# Tuning a nanobody against a phage tail assembly protein

The starting design is a 124-residue nanobody that sits against a mostly helical surface of its target, a phage tail assembly protein from Pseudomonadota. Every structure and binding outcome here is computed, not measured.

Target sequence: MDITLKHPVKLATGQTIGKVTLRRPKVKDLKAAQRVSDKAEEQELALIALLAGLTPEDIEELDLADYKAIAESFRAMLDTQG

Starting nanobody: QVQLQESGGGLVQAGGSLRLSCAASGRTFRRYTMGWFRQAPGKEREFVATVGRYLGKTVYADFVKGRFTLSRDNAKNMVYLQMNSLKPEDTAVYYCGATRSLFADKEEENYDYWGQGTQVTVSS

Here is the predicted structure of the unmutated complex.
């Protein structure tokens, strides 16, 4: 799943990206994300970072509107697959 | 869009039990994380229990201490809160809420849909 960023972000590596690609989640990814925190918002951010191959810190540098678009697209994808 | 209706509240003696039900209408019930909150007179609404839409993990407020059990039945679009060993301090209006959060969520501000509430009164 590809999401185009309205506001490209510079990663900790120095690379600037204009697109985030999420791989399909496995059960182990959901379990790993749940262990990061007891807060649902932090668990979701950790899951998105894991599936994007990025650090949570890199995800935190996104424009808020871009992050919300990624999260909504991901939730919508999961809704259609049951 | 989901519409929620609580039932099962009432008057019970301390030490007694009640089972609260939350009926959800709409074909999208499975897309929501569900929670129970309560509000006593003059107090803010507080978290009681929540169950995520994936993996069925339940989370309880510390004051529950094993007395309450939350369950969900996606086939019937129902959420249940079994409340045992009730105490007078459990007296409150109990609300069922629904959120799009992927995981069990204790934060009231993340819940978008609410029922009207059901009164639980525990006498000493």
């Amino acid at each position: 799943m590809d999401i185009t960023l309205k506001h490209p972000v510079k990663l900790a590596t120095g690379q600037t990206i204009g697109k985030v690609t999420l791989r399909r989640p496995k059960v182990k990814d959901l379990k790993a994300a749940q262990r990061v925190s007891d807060k649902a918002e932090e668990q979701e951010l950790a899951l998105i970072a894991l599936l994007a191959g990025l650090t949570p810190e890199d995800i935190e540098e996104l424009d808020l509107a871009d992050y919300k678009a990624i999260a909504e697209s991901f939730r919508a994808m999961l809704d259609t697959q049951g | 869009q989901v519409q929620l209706q609580e039932s099962g509240g009432g008057l019970v003696q301390a030490g007694g039990s009640l089972r609260l039900s939350c009926a959800a209408s709409g074909r999208t019930f499975r897309r929501y994380t569900m929670g129970w909150f309560r509000q006593a007179p003059g107090k803010e609404r507080e978290f009681v229990a929540t169950v995520g839409r994936y993996l069925g993990k339940t989370v309880y407020a510390d004051f529950v201490k094993g007395r309450f059990t939350l369950s969900r039945d996606n086939a019937k679009n129902m959420v249940y809160l079994q409340m045992n060993s009730l105490k007078p301090e459990d007296t409150a209006v109990y609300y069922c809420g629904a959120t799009r959060s992927l995981f069990a969520d204790k934060e009231e501000e993340n819940y978008d849909y609410w029922g009207q509430g059901t009164q639980v009164t525990v006498s000493s």

Numbering is sequential along each chain, with no antibody scheme. In the binder's CDR3 loop, F103 nestles among target L30, Q34, Q43, E44 and L47, while L102 rests against target E44, F74, R75 and L78. In CDR2, Y54 covers target L30 and L78. Binder R53, R100 and K106 form salt bridges with target D79, E72 and D38, respectively.

Each variant builds on the current lead, and only improvements carry forward.

## L102V

Q: Should I prioritize L102V when choosing which binders to make?

A: Yes, predicted binding rises. Valine keeps the hydrophobic contacts with target F74 and L78 but gives up E44 and R75. Binder Y54 gains a hydrogen bond to the target's L78 backbone, so the shorter side chain may let the loops settle better. This becomes the current lead.

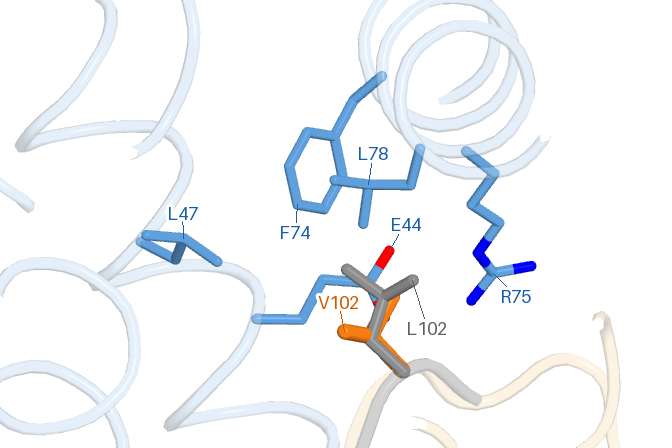
L102V beside target E44, L47, F74, R75 and L78, with the old side chain gray, the new one orange and target residues blue. In every panel, a dashed line is a polar contact in that particular model; the discussion ignores those that don't recur across predictions.

## R31H/A104P/D105N

Q: Any binding penalty from R31H/A104P/D105N?

A: None predicted, and no bonus either. In CDR1, histidine trades arginine's salt bridge with target D79 for a hydrogen bond to its backbone. Binder P104 only grazes the surface, and N105 leans on target A40 as aspartate does.

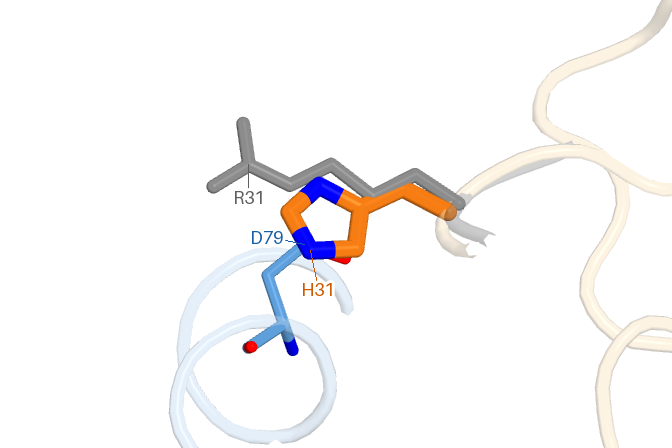
R31H beside target D79.

## K57N

Q: Could K57N weaken the interaction?

A: Unlikely; it is predicted to stay similar. This CDR2 mutation turns a glancing contact with target Q34 into a hydrogen bond, and binder R30 settles against target G82, with no net benefit.

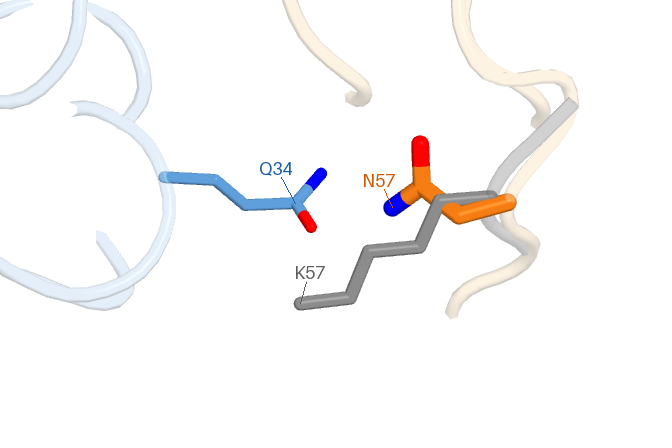
K57N beside target Q34.

## A104V

Q: Real talk, is A104V bad news for binding?

A: Yes, modelled binding suffers. Alanine skims target A40 and Q43, and valine skims only A40. Binder K106 loses its salt bridge with target D38, suggesting that the branched side chain disturbs CDR3.

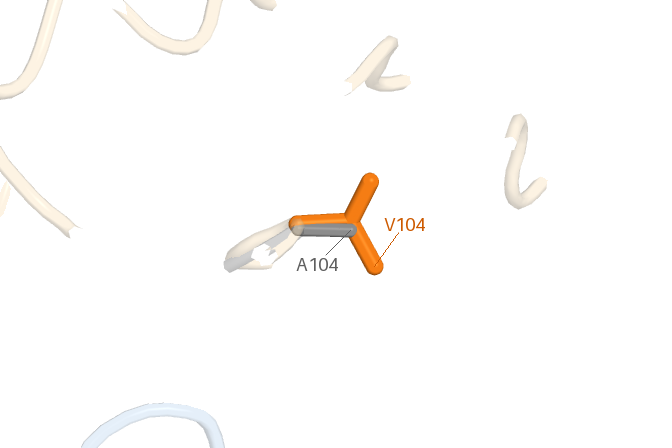
A104V, with no target residue close enough to draw.

## L55K/F103V/D105E

Q: True or false: L55K/F103V/D105E would outperform the current lead.

A: False, it is predicted to do far worse, with no dependable binding pose. Shrinking F103 plausibly empties its niche between target L30 and L47, but the mutations near target K31 and A40 could also contribute.

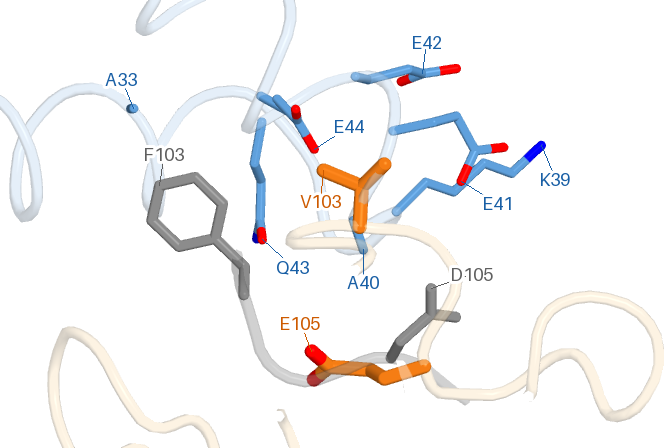
F103V and D105E laid onto the earlier design's pose, near target A33, A40, E41, Q43 and E44.

## R53P/R100L/F103H

Q: Can R53P/R100L/F103H out-bind the current lead?

A: No, it falls far short in the prediction, and its placement is uncertain. Two arginines that pair with target D79 disappear while F103 becomes more polar, so no single mutation can take the blame.

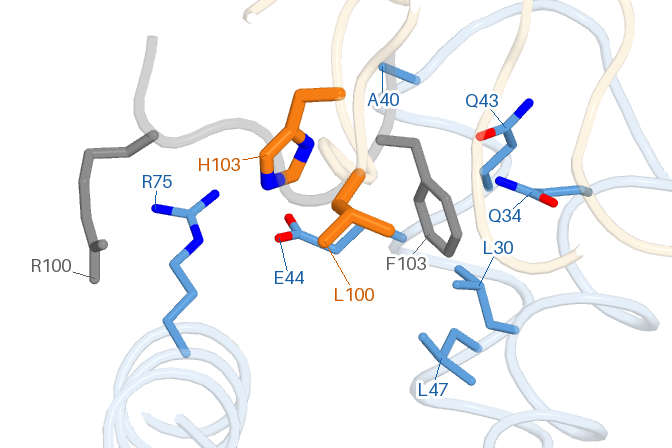
F103H and R100L with target L30, Q34, E44, L47 and R75.

## A104F

Q: Does A104F deserve priority?

A: No, predicted binding falls sharply. Alanine hardly meets the target, yet phenylalanine leaves no reliable pose. The loop may have no room for a ring here.

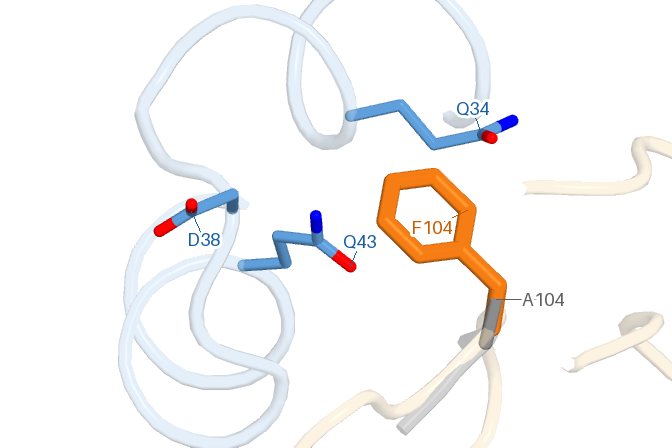
A104F near target Q34, D38 and Q43.

## R53K

Q: Does R53K carry a binding penalty?

A: Neither a penalty nor a bonus is expected. Lysine preserves the salt bridge with target D79, and binder V102 picks up target E44. Either positive side chain seems to serve.

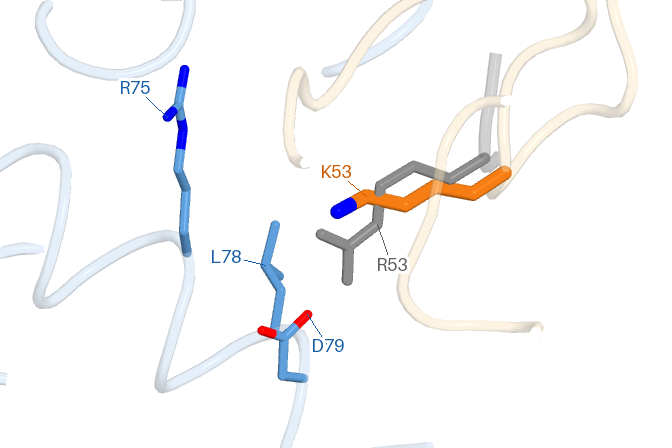
R53K with target R75, L78 and D79.

## L55D

Q: Could L55D weaken the interaction?

A: Yes, it is predicted to. This CDR2 leucine brushes target V27, L30, K31 and Q34, whereas aspartate hydrogen-bonds to Q34. Binder R53 gains a hydrogen bond to the target's R75 backbone, but Y54 loses its bond to target L78. A charge may be poorly suited to this partly hydrophobic patch.

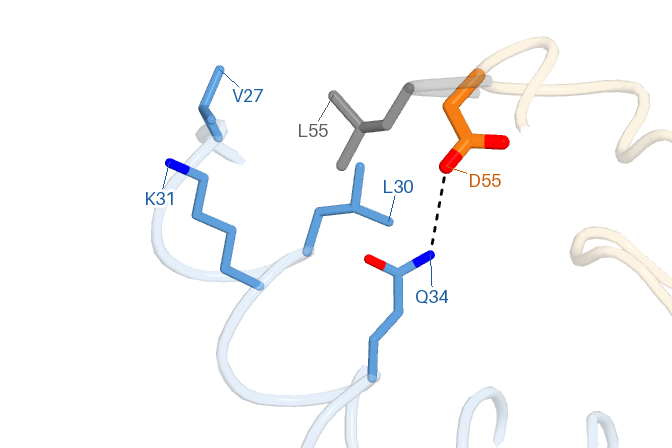
L55D with target V27, L30, K31 and Q34.

## F103D

Q: Honestly, is F103D bad news?

A: Yes, computed binding suffers badly, and no convincing pose emerges. The ring normally lies against target L30, L47 and their polar neighbors. Aspartate probably fails to fill that space while bringing negative charge close to target E44.

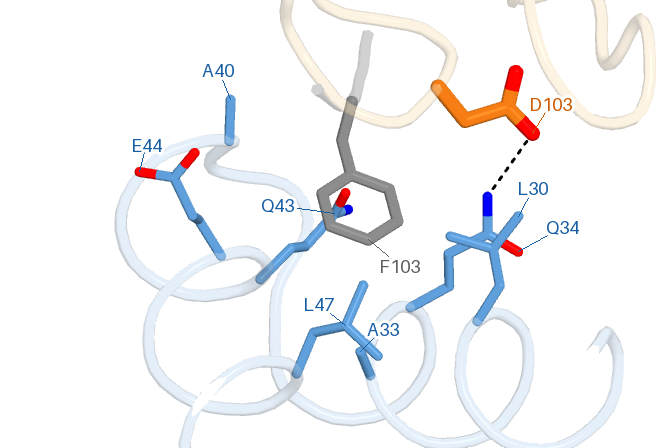
F103D among target L30, Q34, Q43, E44 and L47.

## R100E

Q: True or false: R100E would bind better than the current lead.

A: False, it is expected to underperform. In the current lead, R100 pairs with target D79, whereas glutamate pairs with target R75. Binder R53 now sits near that same positive R75, and K106 loses its bridge to target D38. Those costs appear to outweigh the new pairing.

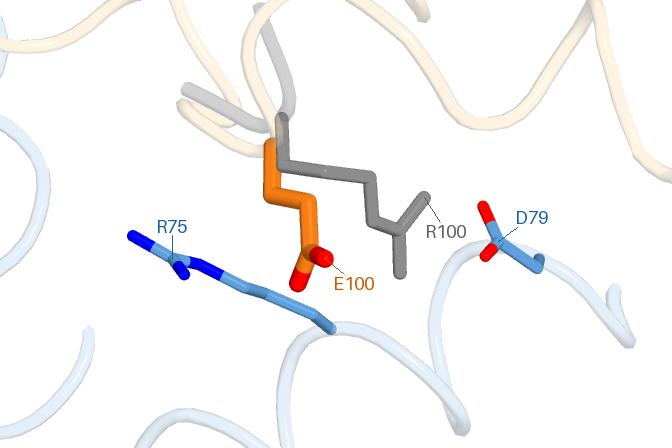
R100E with target R75 and D79.

## Y54R/V102I/A104Y

Q: Can Y54R/V102I/A104Y out-bind the current lead?

A: No, predicted binding is far weaker, with no trustworthy pose. Two binder residues touching target L78 change together. Given A104F, the tyrosine at 104 is a reasonable suspect, though this variant cannot isolate it.

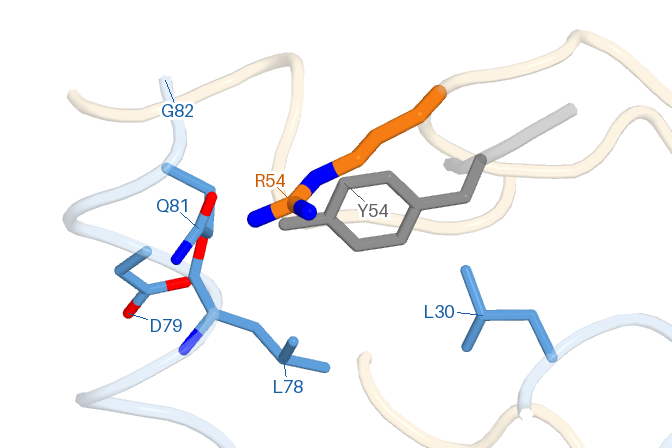
Y54R laid onto the earlier design's pose, near target L30, L78, D79, Q81 and G82.

## R30S

Q: Should I move R30S up the queue?

A: No particular reason; predicted binding is about the same. This CDR1 arginine only just reaches target G82, and serine makes no lasting contact, so there seems little to lose.

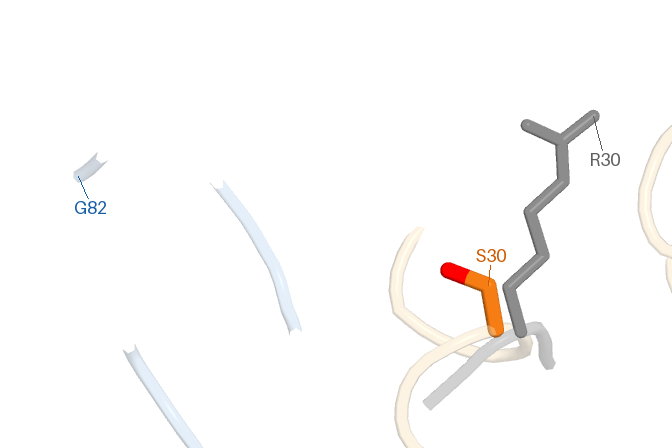
R30S near target G82.

## A104I

Q: Any binding penalty from A104I?

A: Yes, a large predicted one. Alanine's light touch on target A40 and Q43 gives way to an uncertain pose. As with valine and phenylalanine, projecting bulk seems to be the trouble.

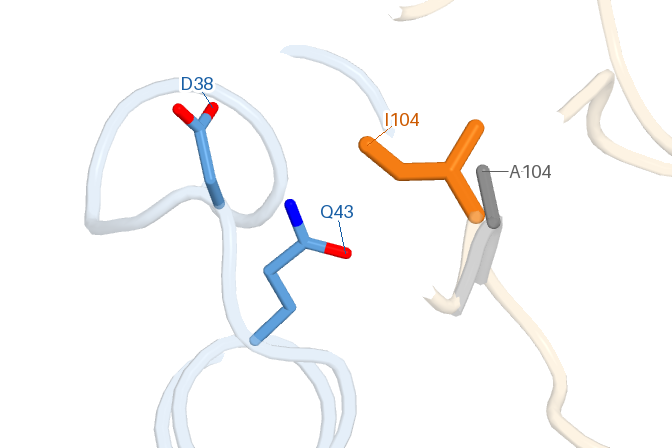
A104I near target D38 and Q43.

## Y54T

Q: Could Y54T weaken the interaction?

A: Unlikely; it is predicted to strengthen it. Threonine gives up tyrosine's packing and hydrogen bond with target L78 and only grazes target L30, while binder V102 gains contact with target E44. These contacts do not readily explain the improvement. Y54T joins L102V in the current lead.

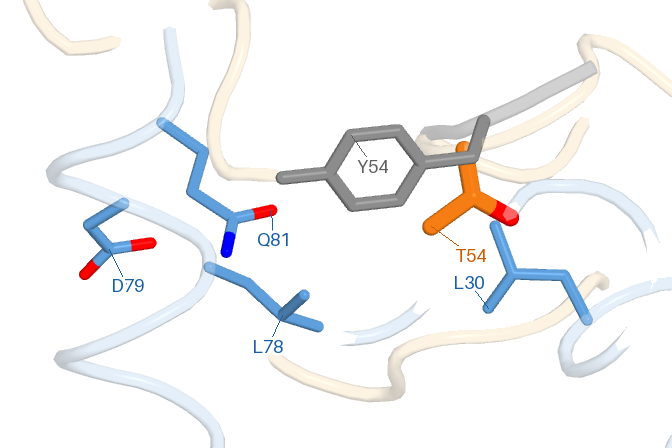
Y54T with target L30, L78, D79 and Q81.

## R100I

Q: Real talk, is R100I bad news?

A: Yes, modelled binding drops. Isoleucine rests against target R75 but cannot keep the salt bridge to target D79. Together with R100E, this suggests that positive charge matters here.

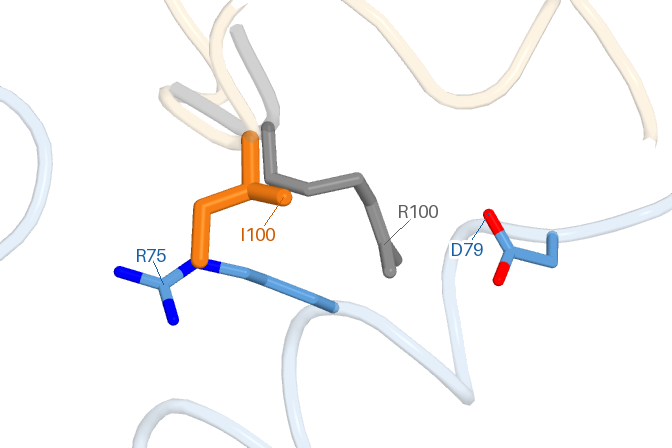
R100I with target R75 and D79.

## R31H/T54V/A104P

Q: True or false: R31H/T54V/A104P would outperform the current lead.

A: True, according to the prediction. Valine presses against target L30, a hydrophobic match that threonine barely makes. H31 stays against target D79 and adds a hydrogen bond to its backbone, binder R53 gains one to the target's R75 backbone, and P104 remains peripheral. R31H and A104P appeared earlier in a neutral variant, which hints at T54V, but the differing backgrounds leave the credit unresolved. All three carry forward.

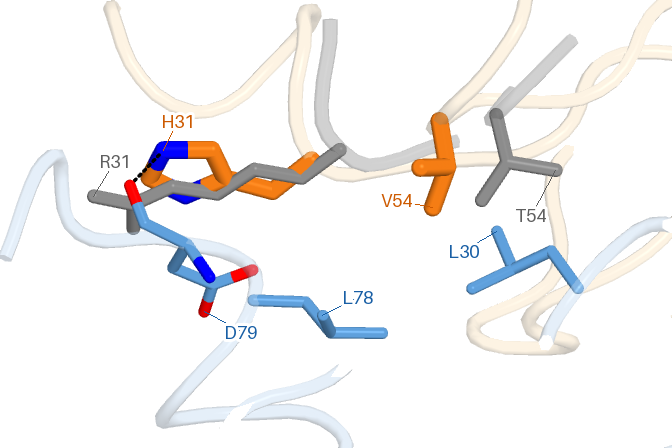
R31H and T54V with target L30, L78 and D79.

## The final design

The best design is R31H/Y54V/L102V/A104P relative to the start. Its predicted binding is far better, and its interface is modelled with confidence.

Final nanobody: QVQLQESGGGLVQAGGSLRLSCAASGRTFRHYTMGWFRQAPGKEREFVATVGRVLGKTVYADFVKGRFTLSRDNAKNMVYLQMNSLKPEDTAVYYCGATRSVFPDKEEENYDYWGQGTQVTVSS

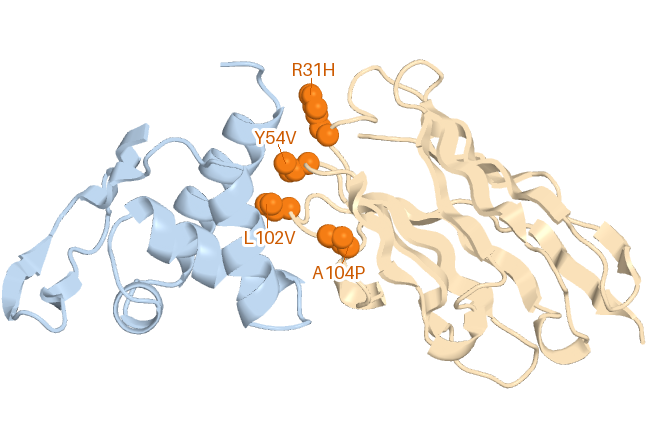
The final complex, with the target pale blue, the binder pale orange and side chains that differ from the start as orange spheres.

## What this target wants

The predictions favor a hydrophobic center: phenylalanine at binder position 103 against target L30 and L47, and a compact valine at 102 against target F74 and L78. Near target L30, they favor a small side chain at binder position 54, valine or threonine, and leucine over aspartate at 55.

Around that center, they favor positive charges facing the target's acids. Arginine or lysine at binder position 53 and arginine at 100 pair with target D79. Binder K106 pairs with target D38, a bridge missing from two variants with weaker predicted binding. Binder positions 30 and 57 look more forgiving.

The changes to avoid are aspartate at binder position 55 or 103, loss of the positive charge at 100, and branched or aromatic side chains at 104, where the predictions favor alanine or proline even though the position scarcely touches the target.